Interface edits in a minibinder against a GYD domain-containing protein

Target, a GYD domain-containing protein: MTTYIMLANWTDKGVHAVKDSPRRLDAAKKALKDMDGEFKSFFLTMGQYDIVAVYEAPDDAVAARFNLQLGMMGNIRTRTLKAFPEAAYREIINSLG

Starting design, a 67-residue minibinder: GIIIVEVDADDTPLTKADKVLAEIKAVFKANDPEAWILEQNEDGTVTLTFEDKDGNEVTETFTFRRR

This is the structural model for those sequences.
Amino acid sequence: MTTYIMLANWTDKGVHAVKDSPRRLDAAKKALKDMDGEFKSFFLTMGQYDIVAVYEAPDDAVAARFNLQLGMMGNIRTRTLKAFPEAAYREIINSLG
Amino acid sequence: GIIIVEVDADDTPLTKADKVLAEIKAVFKANDPEAWILEQNEDGTVTLTFEDKDGNEVTETFTFRRR
């Protein structure tokens, strides 16, 4: 399992129907679960992004599929970062020569 | 670089997503990047930014074209 951070903004369409956002989140959680992934954290945020979420997926292709499907529905625009939790971060740093 | 993704008039959002995904999978296979950023842009394009095997930052932009 690999960790990803999703940074998202509502599009004009998404903000127009923003009261649907919790239902859209529940659908997104189910879709990710059906791909063998799982949301770990979800935040409504102030500032540059509207939503910041952390999730796991089996591999990069699954993560890419998930984000593309969400964005193509037209309610959010995403930027996704592959992320390394603290334990993996420490292993990566310790492996540097 | 720019990668053209051909779409049909009746392609659903999910079909368009699958077509872009096929191109992204090819990039992953060819480069096996340790890290990447995937963005869906306001103009409807998708960008994938990654570090290639030589350590260079590469950006691939996926643009739709009607058949």

In the starting complex, the binder's first helix lies against the target helix spanning Asp60 to Met72. The binder's second strand pairs with a neighbouring target strand through backbone hydrogen bonds to target Thr78 and Thr80. All structures and binding effects described here are computed predictions, not experimental measurements.

Round 1. W36E replaces a second-strand tryptophan that touches target Tyr4, Asp60, Ala63 and Thr80 and hydrogen-bonds to Asp60. The result is a large predicted loss against the starting design, which remains the current lead. No reliable binding pose emerges. Glutamate probably fails to fill the space left by the ring, and it would bring negative charge near target Asp60.

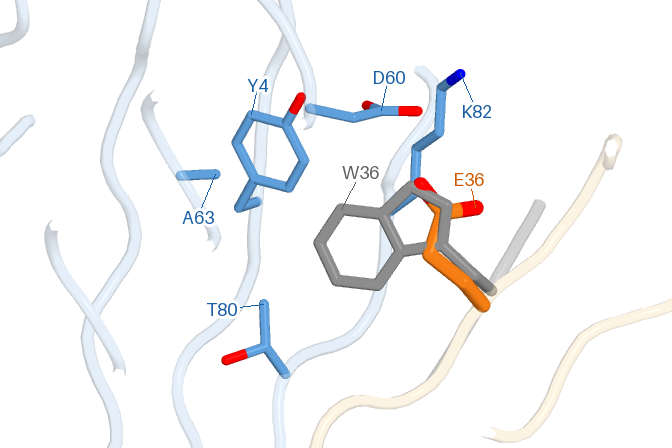
W36E near target Tyr4, Asp60, Ala63 and Thr80, with the old side chain gray, the new one orange and target residues blue. These views use one predicted model apiece and draw its polar contacts as dashes; some don't hold up in repeat predictions, and the text doesn't count them.

Round 2. V46M lengthens a third-strand residue that rests on target Leu68. The variant underperforms in silico and is set aside. Methionine keeps that contact and also reaches target Met72, so the contacts alone do not explain the loss.

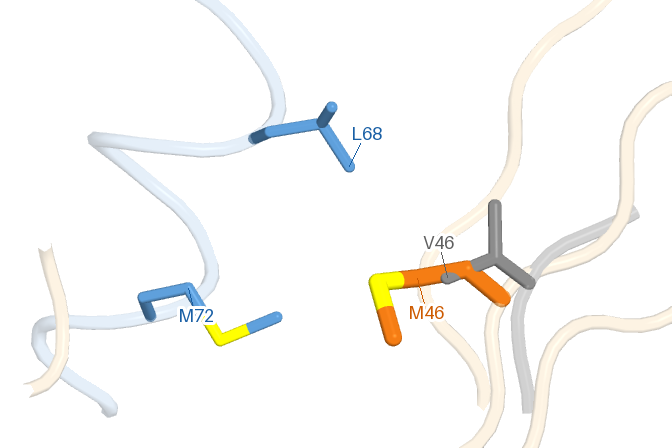
V46M beside target Leu68 and Met72.

Round 3. Q40T shortens a second-strand residue that touches target Gly71 and hydrogen-bonds to target Thr78 through both backbone and side chain. This is a better predicted binder and becomes the current lead. Threonine keeps those interactions, meets target Leu68 and adds a hydrogen bond to the Thr78 backbone. Among other shifts, binder Lys16 and Ile24 now reach target Met72 and Leu68, respectively. A short, strand-favoring side chain with a hydroxyl plausibly secures the pairing.

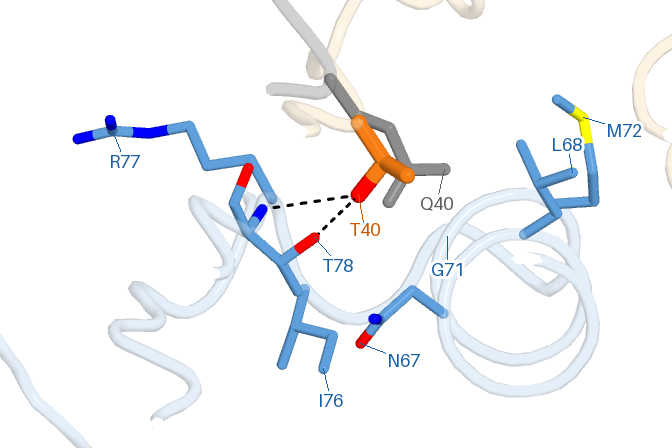
Q40T among target Leu68, Gly71 and Thr78.

Round 4. D18E and E39D alter two acidic residues, the first in the helix and salt-bridged to target Arg65, the second in the paired strand and salt-bridged to target Arg79. Together they give a predicted gain, and both are carried forward. The contacts are unchanged. The new lengths may suit the bridges better, but neither edit can be credited alone.

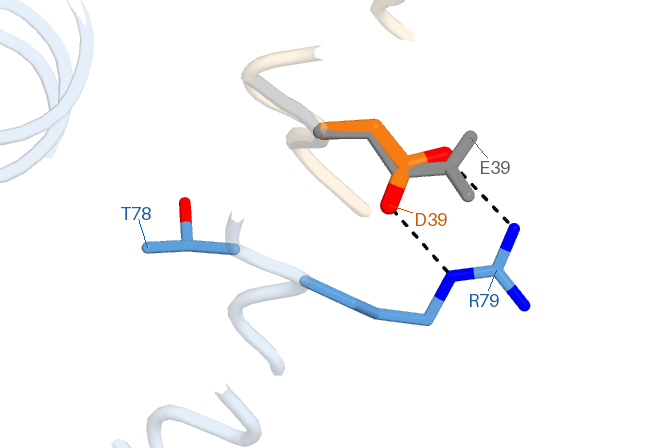
E39D beside target Thr78 and Arg79.

Round 5. T40A removes the hydroxyl bonded to target Thr78, while E42R reverses the charge of a loop residue that contacts target Thr11, the Asp12 backbone and Arg77. The variant is a much poorer predicted binder than the current lead. Binder Ala40 only grazes target Gly71, and Arg42 finds no lasting partner. Losing the hydrogen bonds, the salt bridge to target Arg77, or both could be responsible.

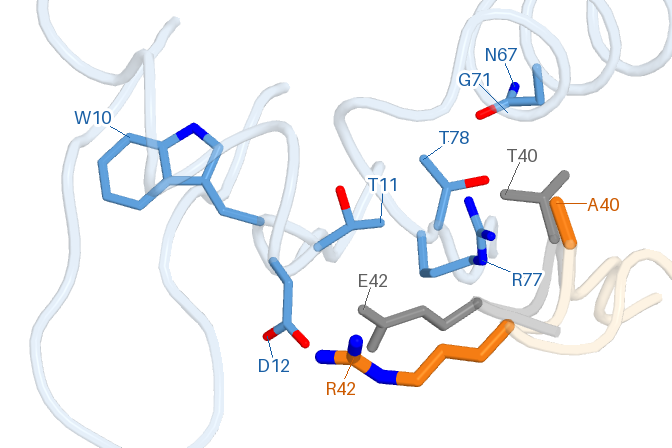
T40A and E42R with target Thr11, Asp12, Gly71, Arg77 and Thr78.

Round 6. T15V changes a helix residue that has no persistent contact with the target. Predicted binding is essentially unchanged, and the edit is not kept. Valine also stays clear of the target, which probably explains the indifference.

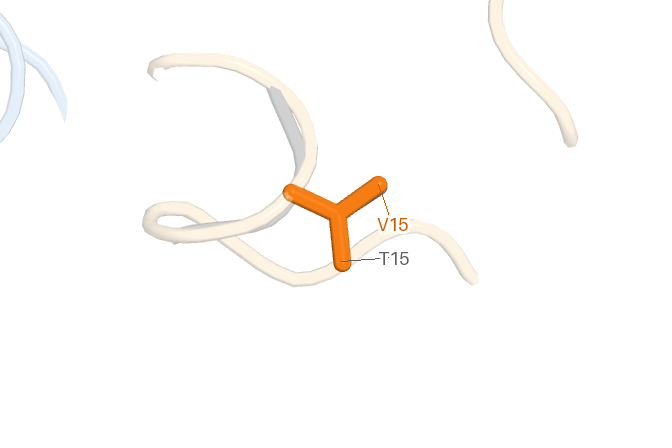
T15V, with no target residue near enough to be drawn.

Round 7. L38R replaces a second-strand leucine that sits against target Ala64 and pairs its backbone with target Thr80. The variant underperforms severely in silico. It cannot be placed on the target with confidence, probably because a long, charged side chain fits poorly against this largely nonpolar patch.

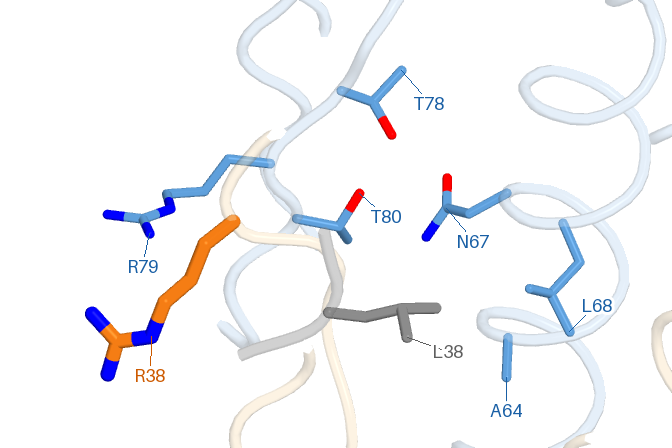
L38R, laid onto the earlier design's pose, near target Ala64, Leu68 and Thr80.

Round 8. K16R exchanges one basic residue for another where the binder helix touches target Met72. The variant is level with the current lead in silico, so lysine stays. Arginine makes the same contact, suggesting that either long side chain serves.

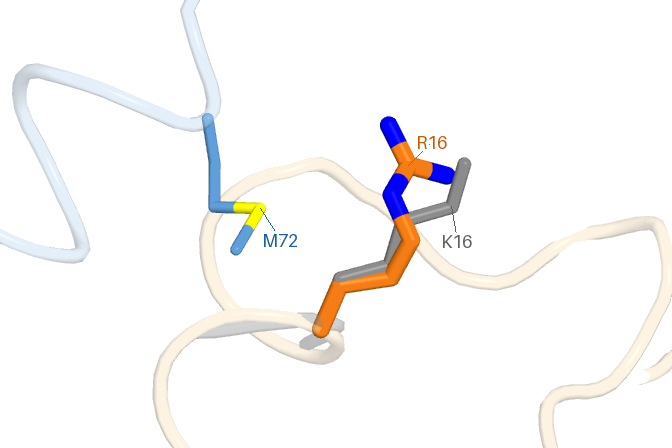
K16R beside target Met72.

Round 9. E18L replaces the glutamate bridged to target Arg65, and L38F enlarges the leucine on target Ala64. A large predicted loss follows, with no dependable pose. Leucine cannot form the salt bridge, and phenylalanine may crowd the target helix, but the two effects cannot be separated.

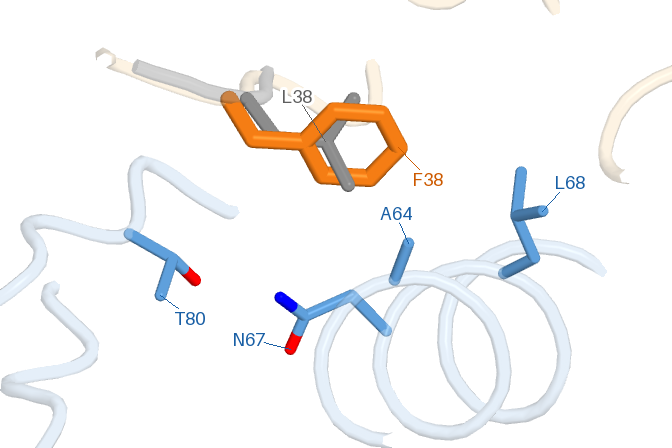
L38F near target Ala64, Asn67, Leu68 and Thr80.

Round 10. P13F replaces a helix proline lying on target Met72 and Met73, and E18D restores the shorter partner for target Arg65. The pair yields a poorer predicted binder and is dropped. Both positions keep their partners, although binder Lys16 loses contact with target Met72. The bulky ring, the shorter acid or both may be at fault.

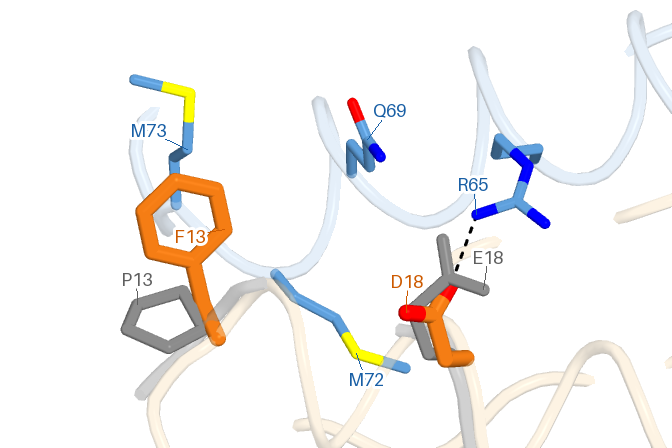
P13F and E18D with target Arg65, Met72 and Met73.

Round 11. T40F replaces the threonine that contacts target Leu68, Gly71 and Thr78, and E42D shortens the glutamate beside target Thr11, Asp12 and Arg77. In silico, the variant underperforms by a wide margin. Binder Phe40 retains the backbone pairing and reaches target Met72 but makes no side-chain hydrogen bonds. Binder Asp42 keeps the Arg77 salt bridge while losing Thr11 and Asp12. The lost polar contacts may outweigh the added packing.

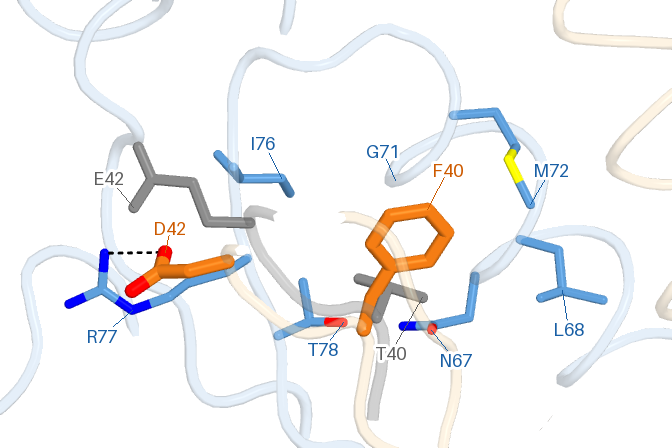
T40F and E42D with target Leu68, Gly71, Met72, Arg77 and Thr78.

Round 12. F28Y adds a hydroxyl to a helix phenylalanine resting on target Asp60, and D39N neutralizes the partner of target Arg79. The predicted loss is large, and the pose becomes uncertain. Removal of the salt bridge or a poorly accommodated hydroxyl could each contribute.

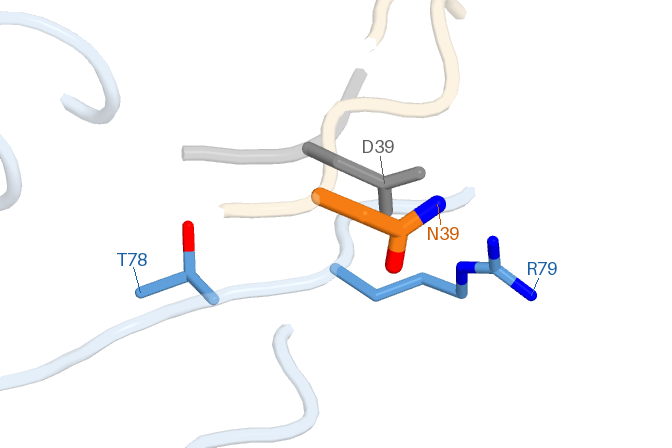
D39N, laid onto the earlier design's pose, beside target Thr78 and Arg79.

Round 13. F28W enlarges the same phenylalanine on target Asp60. The variant outperforms the current lead in silico and replaces it. Tryptophan covers both Asp60 and Ala61 of the target. Binder Glu18 also gains packing against target Arg65, while binder Leu21 loses target Ala64. The broader ring probably covers this end of the target helix more fully.

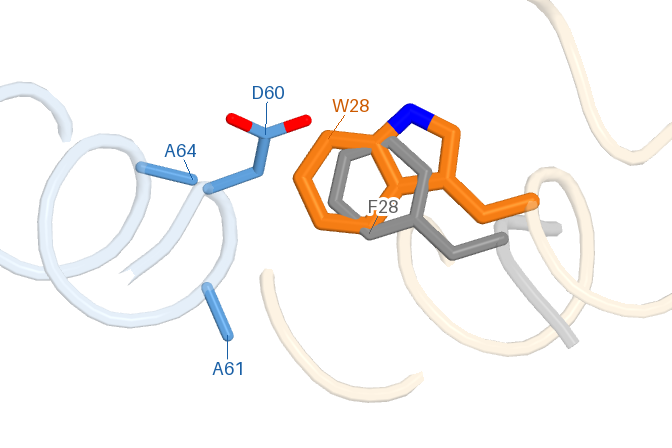
F28W near target Asp60, Ala61 and Ala64.

Round 14. T40I substitutes a branched hydrocarbon for the threonine side chain bonded to target Thr78. The outcome is a predicted loss, and threonine stays. Isoleucine keeps the backbone pairing and touches target Asn67, Leu68, Gly71 and Thr78, but the side-chain hydrogen bonds disappear. Since both residues favor strands, threonine's advantage likely lies in its hydroxyl or its smaller size.

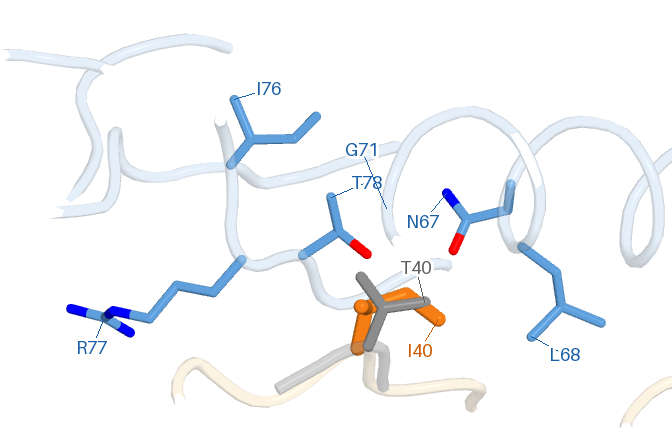
T40I among target Asn67, Leu68, Gly71 and Thr78.

Round 15. P13L replaces the proline on target Met72 and Met73, and T59V alters a fourth-strand residue with no regular target contact. Predicted binding is about the same, and neither edit is retained. Binder Leu13 touches only target Met72, and Val59 remains unengaged. Binder Ala17 and Val20 now reach Met72 as well, perhaps offsetting contacts lost along the helix.

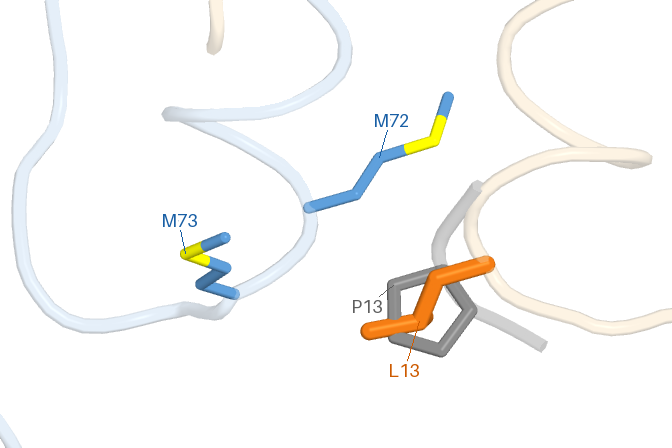
P13L beside target Met72 and Met73.

Round 16. T40F, now alone, replaces the threonine contacting target Leu68, Gly71 and Thr78. It makes a poorer predicted binder than the current lead. The ring again gains target Met72 at the expense of the side-chain hydrogen bonds, and binder Ile24 loses target Leu68. The larger loss in round 11 suggests that E42D carried its own cost, although that round started from a different lead.

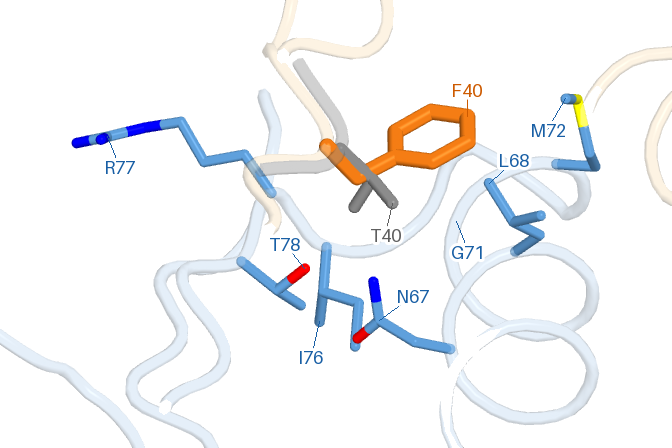
T40F among target Leu68, Gly71, Met72 and Thr78.

The best design is the lead from round 13, which carries D18E, F28W, E39D and Q40T. It far outperforms the starting design in silico, and its interface is modelled with confidence.

Final design: GIIIVEVDADDTPLTKAEKVLAEIKAVWKANDPEAWILDTNEDGTVTLTFEDKDGNEVTETFTFRRR

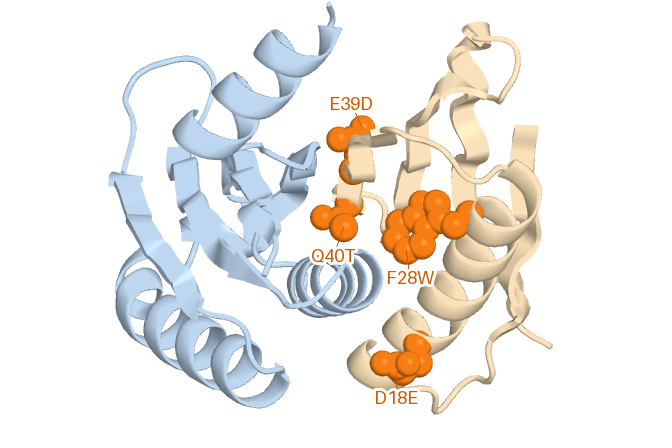
The final complex, with the target pale blue, the binder pale orange and side chains that differ from the start as orange spheres.

The predictions favor a binder that pairs a strand with target Thr78 and Thr80 and covers target Leu68 and Met72 with mostly nonpolar side chains. Along that strand, they favor tryptophan at binder position 36, leucine at 38 and threonine at 40, whose hydroxyl appears to be worth more than extra packing. On the binder helix, tryptophan at 28 is preferred over phenylalanine for covering target Asp60 and Ala61. Acidic binder residues Glu18, Asp39 and Glu42 meet target Arg65, Arg79 and Arg77, respectively, although no round isolates any one of them.

The predictions argue against glutamate at binder position 36, arginine at 38, larger nonpolar residues at 40 and methionine at 46. Every paired edit that removes one of the three acidic charges also brings a large predicted loss. Binder positions 15 and 16 tolerate the conservative edits tried, as do 13 and 59 when changed together to leucine and valine.